The binder, an antibody Fv, covers a mostly helical face of an SCP2 sterol-binding domain-containing protein from Glycomycetaceae. This face has a hydrophobic middle flanked by basic side chains, with strands and loops along one edge. All structures and outcomes here are computed predictions, not measurements.

Target: MATVAECRQILEKMVGSADSKVEKYEGLKDFKRSLVCDITDLGVSFRGVIDDGRFSNLDEGDDPDAEVRMSIASDDLVKVKKKELSPAKALLTGKVKIKASVKDLNRLRKALKVD

Starting binder: VH: QVQLVQSGAEVKKPGASVKVSCKASGYTYIFEFMHWVRQAPGQGLEWMGYIEEFFDDIEYNQKFKDRVTMTRDTSTSTVYMELSSLRSEDTAVYYCARNEGGFGPMAYWGQGTLVTVSS VL: DVVMTQSPLSLPVTLGQPASISCRSSQSLLNSNGDIMLHWFQQRPGQSPRRLIYKASNRASGVPDRFSGSGSGTDFTLKISRVEAEDVGVYYCSQTYTVSPTFGGGTKVEIK

In silico complex, binder last:
């Protein structure tokens, strides 16, 4: 079981990496959404805002009205960071859950998959 | 409304291959899985594998691993399952089944495709 | 591979009476996110399967409330509170806890 501090550090690094890839996330232009990441085994949440392809305001806490919500256990978050857990297989087996409107999910798919 | 429409019935000789198509409509999804499941006459459901649309992830049941290939054509929203080196015991109805919302398992099913393998 | 064992294999029922179908998995289906990755499907004669219950107890859209699912760990139950003629068919449990989904052998429900 990873710690809250480890999970925060992983999420912060993912945000930092996103800033260097603004051109790659062109499909998220004008896309502003509140986000929550629940760390289900630790019983904590991280909240923030994605705005124009950039994630900001990372803070510990819940936002019950979050427009995009993701859930993952602490050890699985570490495995995804280390590329030991495939995102597709995590979705299949329910180790990662993503709740958002169908429109937002489709837009995120287009922005994240450069083909 | 999501619909899965499969290609028509096929009759094949032993040793041949069959390629079944499944066209999806009425959806706008990411993180979707298309499974293939077969059912021999009078028998239960047997999972063959999946192809996942977003990451292009593929997983096959080890029983079919050497004989099955799953592919997709994004421009037509169609997935394919090809089974080679057919034998009489491959006679079955082949279904495609699609998840809902990224982890809703096999929420939608195609009408099925009967493949008959006879000498 | 996760083995799914259903019982009974055949279930003759009387219209209007309750029916209960059992499914046992060879390992726990509770995932790290707290979801039970056990699902139930119905296949009426001559038709494609349809999903009835997902994640052990959640009724799929359009499924009558006489169907309910319960259980945890390795033991799961599908109940039909009052069997109707349209409930004839074969019922399958399935798991998606692993990357290789598996099905139970099926339970054939017939009217006596």
């Amino acid at each position: 079981m990873a710690t809250v501090a480890e999970c925060r550090q992983i999420l912060e690094k993912m945000v930092g990496s996103a800033d260097s890839k603004v051109e790659k996330y062109e499909g998220l232009k004008d896309f502003k959404r509140s986000l929550v990441c629940d760390i289900t085994d630790l019983g904590v949440s991280f909240r923030g805002v994605i705005d124009d392809g950039r994630f900001s305001n990372l803070d510990e806490g819940d936002d019950p009205d979050a427009e995009v919500r993701m859930s993952i256990a602490s050890d699985d978050l570490v495995k995804v960071k280390k590329k030991e857990l495939s995102p597709a297989k995590a979705l299949l087996t329910g180790k990662v859950k993503i709740k958002a409107s169908v429109k937002d999910l489709n837009r995120l798919r287009k922005a994240l998959k450069v083909d | 409304q999501v619909q899965l429409v499969q290609s028509g019935a096929e009759v094949k000789k032993p040793g041949a291959s069959v390629k079944v198509s499944c066209k999806a409509s009425g959806y706008t999804y990411i993180f979707e899985f298309m499974h293939w499941v077969r059912q021999a006459p009078g028998q239960g459901l047997e999972w063959m594998g999946y192809i996942e649309e977003f990451f292009d992830d593929i997983e096959y049941n080890q029983k079919f691993k050497d004989r099955v290939t799953m592919t997709r054509d994004t421009s037509t929203s169609t997935v394919y399952m090809e089974l080679s080196s057919l034998r009489s015991e491959d006679t079955a109805v082949y279904y495609c089944a699609r998840n809902e919302g990224g982890f809703g398992p096999m929420a939608y099913w195609g009408q099925g495709t009967l493949v008959t393998v006879s000498s | 591979d996760v083995v799914m064992t259903q019982s009974p294999l055949s279930l003759p029922v009387t219209l209007g009476q309750p029916a209960s179908i059992s499914c046992r998995s060879s390992q726990s289906l509770l995932n790290s996110n707290g979801d039970i990755m056990l699902h139930w499907f119905q296949q009426r004669p001559g038709q494609s399967p349809r999903r009835l219950i997902y994640k052990a107890s959640n009724r799929a859209s359009g499924v009558p409330d006489r169907f309910s699912g319960s259980g945890s760990g390795t033991d799961f139950t599908l109940k039909i509170s009052r069997v109707e003629a349209e409930d004839v068919g074969v019922y399958y449990c399935s798991q998606t806890y692993t990357v290789s989904p598996t099905f139970g052998g099926g339970t054939k429900v017939e009217i006596k």

Numbering is sequential along each chain, not by an antibody scheme. Binder residues carry VH or VL, and bare residue names belong to the target.

At the start, VH F31, VH F33 and VH Y50 cover A88, L91, L92 and I98 between them. VH D57 and VH E59 pair with K89, VH I30 and VH F54 lie against R109, and CDR-L1 hydrogen-bonds along the edge.

## Mutant 1

The predicted effect of VH D57T + VH I58Q + VH G102R + VL K55R on binding, judged against the starting design, is a large reduction.

VH T57 gives up the aspartate's salt bridge to K89 and its packing on A88. In return, VH R102 in CDR-H3 only grazes L92, while VH Q58 and VL R55 find no lasting partner, and the pose shifts. Removing an acid and adding a base probably suits this basic surface poorly, though no single mutation can be blamed.

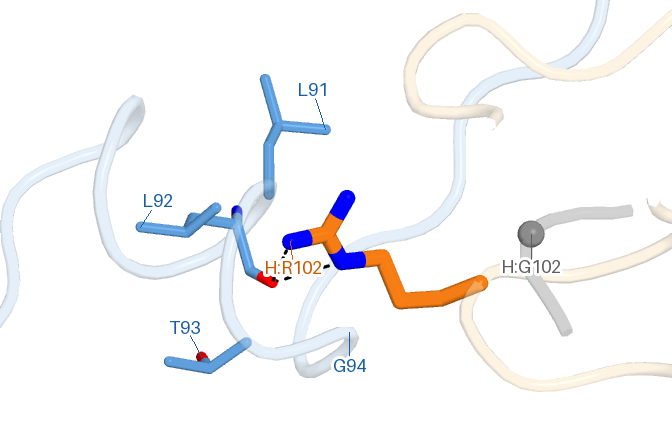
VH G102R near L91, L92 and T93, with the old binder laid onto the new pose (old side chain gray, new one orange, target residues blue). Dashes in these pictures mark polar contacts in a single prediction; some don't hold up in repeat predictions, and the text doesn't count them.

## Mutant 2

A change is made to the starting binder: VL N33Q. The predicted outcome for binding is an improvement.

The asparagine in CDR-L1 hydrogen-bonds to T40 and the backbone of S71, G94 and K95. Glutamine lets go of G94 but keeps the rest, adds a bond to the S71 side chain, and gains packing on I72 and K95. Its extra methylene plausibly seats the same amide better against the strand. Elsewhere, VH I30 picks up L108, while VL D35 and VL M37 shed some packing. This becomes the running best.

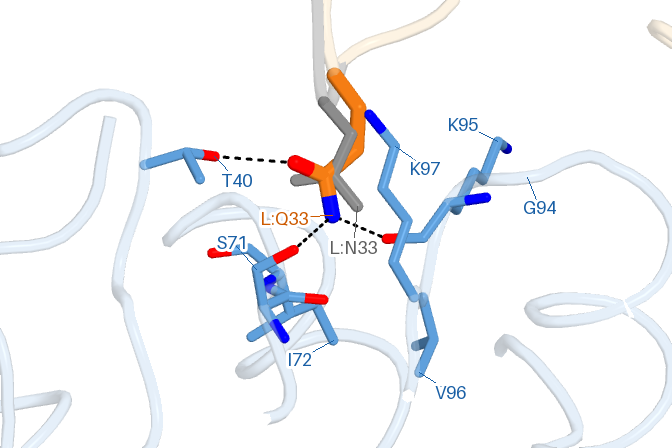
VL N33Q among T40, S71, I72, K95 and K97.

## Mutant 3

Here is the call for VH F54I + VH D56A + VH D57H + VL Y97F: predicted binding is down from the running best.

VH H57 still rests on A88 but has no salt bridge to K89, and VH I54 contacts R109 instead of L112. CDR-H1 also loses packing on L91, L108 and R109. Contacts at the other mutated sites are unchanged, so the missing charge pair and looser hydrophobic cover are likely contributors.

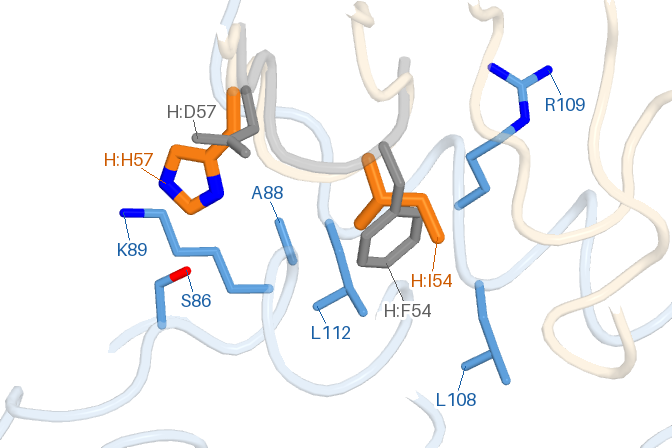
VH F54I + VH D57H with A88, K89, R109 and L112.

## Mutant 4

Against the running best, the modelled effect of VH F31D + VH F54N + VL S32R + VL T96I on binding is a large reduction.

VH D31 leaves L91 and I98, VH N54 leaves L112, and both end up against R109. Neighbouring VH I30 loses its hold on that helix. VL R32 turns a hydrogen bond with D76 into a salt bridge, but sits near the like-charged K79, and VL I96 gains packing on L92. These gains apparently cannot pay for putting polar groups where aromatic rings covered hydrophobic surface.

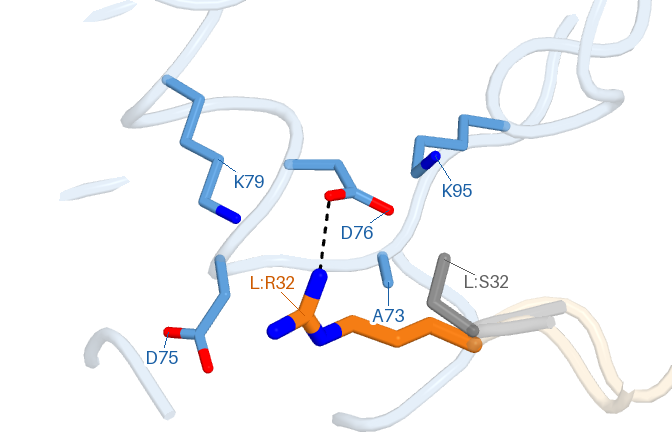
VL S32R beside A73, D76 and K79.

## Mutant 5

The binder receives VH Y29N + VH I30V + VH Y50R + VH D57N. The expected outcome for binding is a steep decline.

No reliable placement emerges, so only the old contacts can guide us. VH Y29 and VH I30 cover the helix from V102 to R109, VH Y50 lies on L92, and VH D57 pairs with K89. The mutations plausibly disturb all these areas at once.

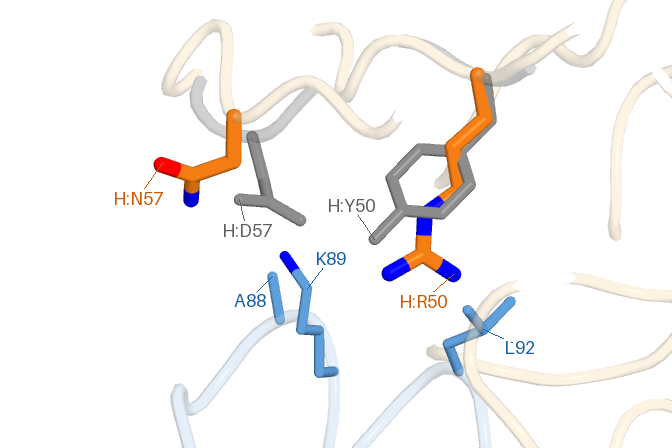
VH D57N + VH Y50R laid onto the earlier design's pose, with A88, K89 and L92.

## Mutant 6

The call for VH D57R alone: computed binding is down.

Arginine keeps the packing on A88 but cannot replace the salt bridge to K89, and no other contact changes. This isolates the CDR-H2 position and suggests that an acid suits the neighbouring lysine better than another positive charge does.

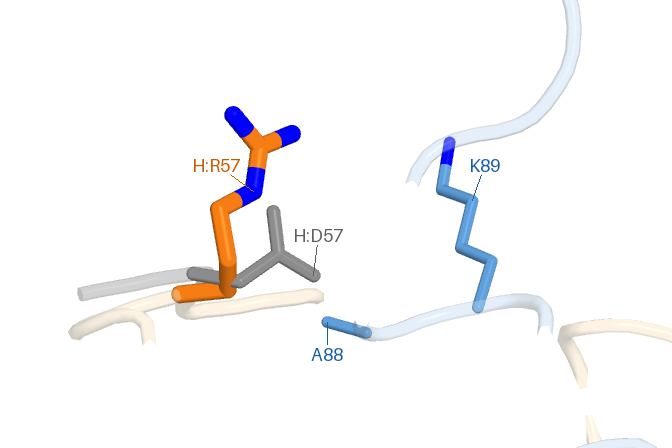
VH D57R next to A88 and K89.

## Mutant 7

The predicted effect of VH F54L + VH F55I + VH N99Q + VL Y97F on binding, relative to the running best, is a reduction.

The mutations look conservative, yet the binder sits differently. VH F55 spans P87, A88 and L91, whereas isoleucine reaches only L92. VH L54 trades L112 for R109, and the CDR3 mutations remove glancing contacts with L92 and T93. A flat ring may fit the start of this helix better than a branched side chain.

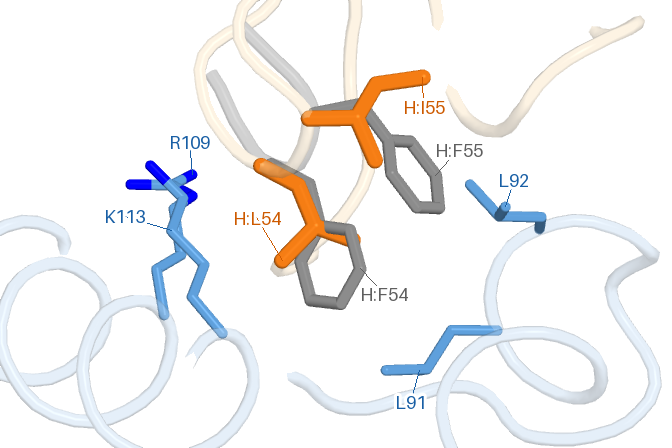
VH F55I + VH F54L with L91, L92 and R109, the old binder laid onto the new pose.

## Mutant 8

The next change is VH Y27G + VH Y50A + VH F54V + VL Y97I. The modelled outcome for binding is a decline.

VH A50 no longer reaches L92, and CDR-H1 loses contacts with L91, I98 and L108. The other replaced tyrosines were only brushing the target. There are gains: VH V54 leaves L112 for R109 and K113, bonding to the latter through its backbone, and VH D57 hydrogen-bonds to S86. These seemingly count for less than the lost hydrophobic packing.

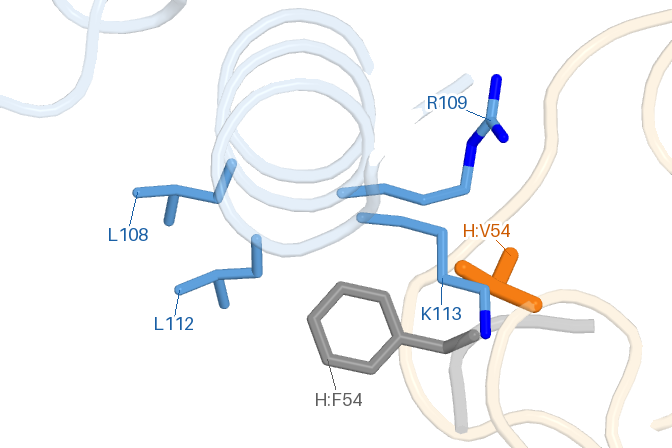
VH F54V with R109, L112 and K113.

## Mutant 9

Here is the call for VH I30L + VH E53G + VL N31D + VL D35L: predicted binding is sharply down.

The pose is too uncertain to read new contacts from. The mutations remove the acids paired with R109 (VH E53) and K97 (VL D35), and alter the side chain lying on L105 and L108. They also replace the VL N31 amide, which bonds to the backbone of T93 and G94, with a carboxylate that cannot donate hydrogen bonds. Any of these could contribute.

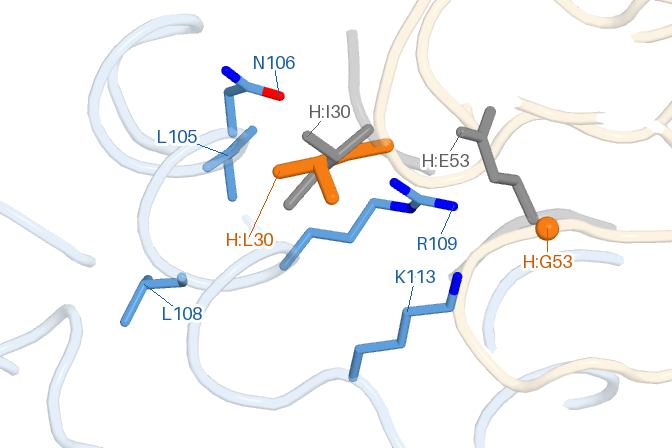
VH I30L + VH E53G with L105, L108 and R109.

## Mutant 10

Judged against the running best, the computed effect of VH F31Y + VH F33Y + VH Y50L + VL S32I on binding is a large reduction.

There is no trustworthy pose to explain this. The original phenylalanines face nonpolar A88, L91, L92 and I98, where added hydroxyls might be buried without partners. VH L50 also removes the ring on L92, and the VL I32 side chain cannot hydrogen-bond to D76.

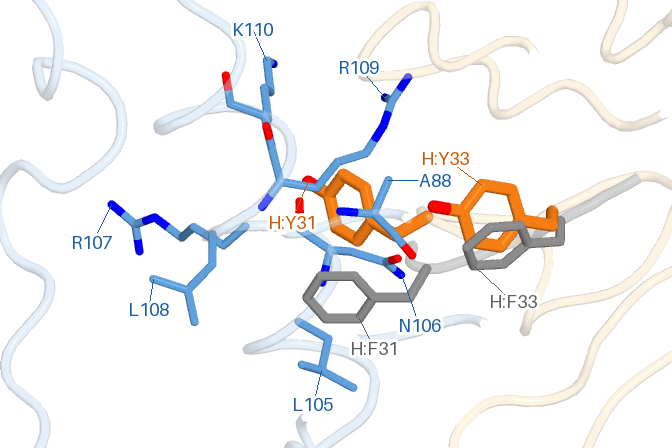
VH F33Y + VH F31Y laid onto the earlier design's pose, with A88, L105, L108 and R109.

## Mutant 11

The binder takes VH F31I + VH Y50N + VH F55I + VH E59R. The predicted outcome for binding is a decline.

In an altered pose, VH I31 keeps L91 but loses I98, VH N50 comes off L92, and VH R59 forfeits the salt bridge to K89. VH I55 again swaps P87, A88 and L91 for L92. Both mutants carrying VH F55I dock differently, which hints that the ring helps orient the binder, though neither isolates it.

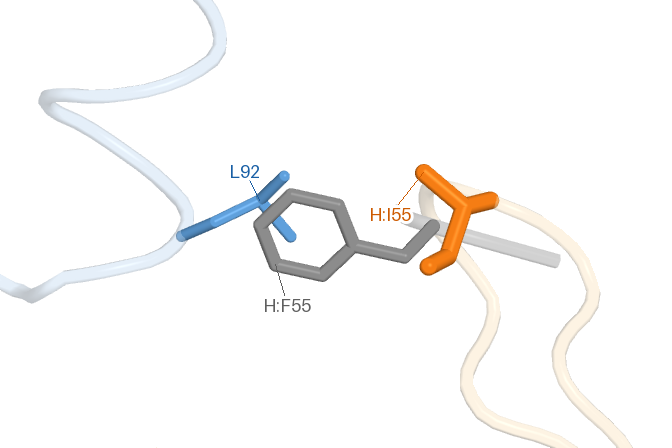
VH F55I by L92, the old binder laid onto the new pose.

## Mutant 12

The call for VH D57E + VH E59S + VL S32K + VL V99L: expected binding is down.

The binder adopts another pose, in which none of the new side chains holds a contact. K89 loses both salt bridges and the packing from VL V99, and D76 loses its hydrogen bond to VL S32. With everything displaced, the contacts cannot say which mutation is responsible.

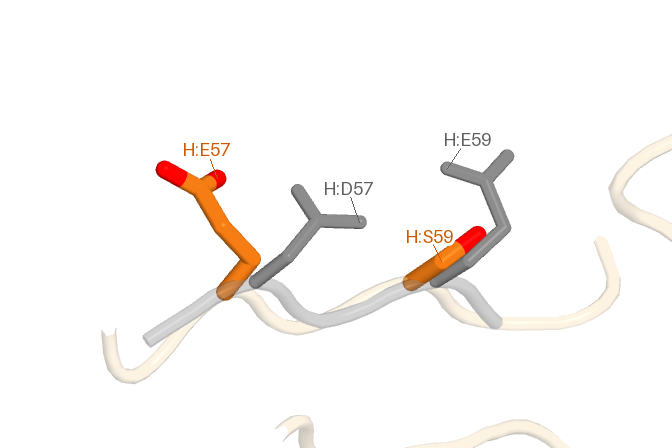
VH D57E + VH E59S, the old binder laid onto the new pose, with no target residue near enough to draw.

## Mutant 13

The predicted effect of VH I30P + VH F31L + VH Y50W + VH D57E on binding, judged against the running best, is an improvement.

VH W50 keeps L92 and spreads its larger ring onto A88 and K89. VH P30 holds L105 and exchanges L108 and R109 for N106, while VH L31 holds I98 and exchanges L91 for L105. VH E57 stays on A88 and hydrogen-bonds to S86 instead of pairing with K89, so that salt bridge is not indispensable.

Broader cover from tryptophan is an attractive explanation, but the credit belongs to the set. All four join VL N33Q in the running best.

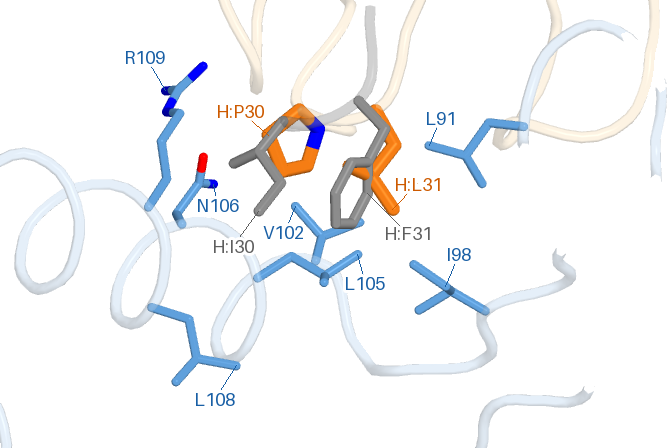
VH I30P + VH F31L with L91, I98, L105 and N106.

## Mutant 14

A change is made to this new running best: VH Y27F + VH E52M + VH E53D + VH F54Y. The modelled outcome for binding is an improvement.

VH Y54 keeps the ring on R109, adds packing on L105, and hydrogen-bonds to the backbone of both. VH D53 retains the R109 salt bridge and adds a bond from its own backbone. VH M52 rests on A88 as the glutamate did, and VH F27 stays out of contact. VH E57 now pairs with K89, while VH Y29 loses V102 and VH P30 loses N106. The richer network around R109 probably helps, and the mutations are kept together.

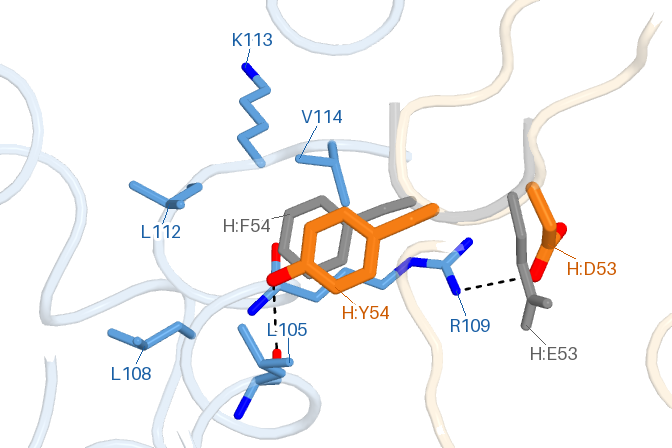
VH F54Y + VH E53D with L105, L108 and R109.

## The resulting design

Mutant 14 is the overall best and is predicted to bind far better than the start. It carries VL N33Q plus the VH mutations of mutants 13 and 14.

Final binder: VH: QVQLVQSGAEVKKPGASVKVSCKASGFTYPLEFMHWVRQAPGQGLEWMGWIMDYFDEIEYNQKFKDRVTMTRDTSTSTVYMELSSLRSEDTAVYYCARNEGGFGPMAYWGQGTLVTVSS VL: DVVMTQSPLSLPVTLGQPASISCRSSQSLLNSQGDIMLHWFQQRPGQSPRRLIYKASNRASGVPDRFSGSGSGTDFTLKISRVEAEDVGVYYCSQTYTVSPTFGGGTKVEIK

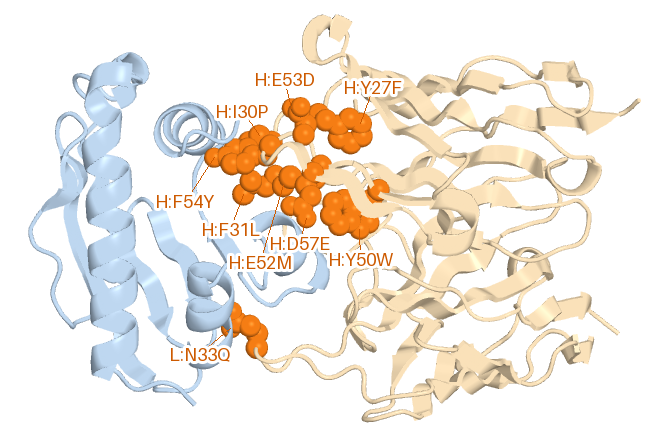
The final complex, with the target pale blue, the binder pale orange and side chains that differ from the start as orange spheres.

## What this target wants

The predictions favor broad hydrophobic cover over P87, A88, L91 and L92, supplied by aromatic VH F33, VH W50 and VH F55. Smaller nonpolar residues, VH P30 and VH L31, serve over I98, V102 and L105.

Around that middle, they favor acids facing the target's bases: VH E57 and VH E59 at K89, VH D53 at R109, and VL D35 at K97. They also favor side chains that hydrogen-bond to exposed backbone, namely VH Y54, VL N31 and VL Q33, of which only the glutamine's benefit is shown in isolation.

They disfavor positive charge facing K89 and, on the weaker evidence of combined mutations, small or charged replacements for the central aromatics, isoleucine for VH F55, and bulkier replacements for VL S32 at D76.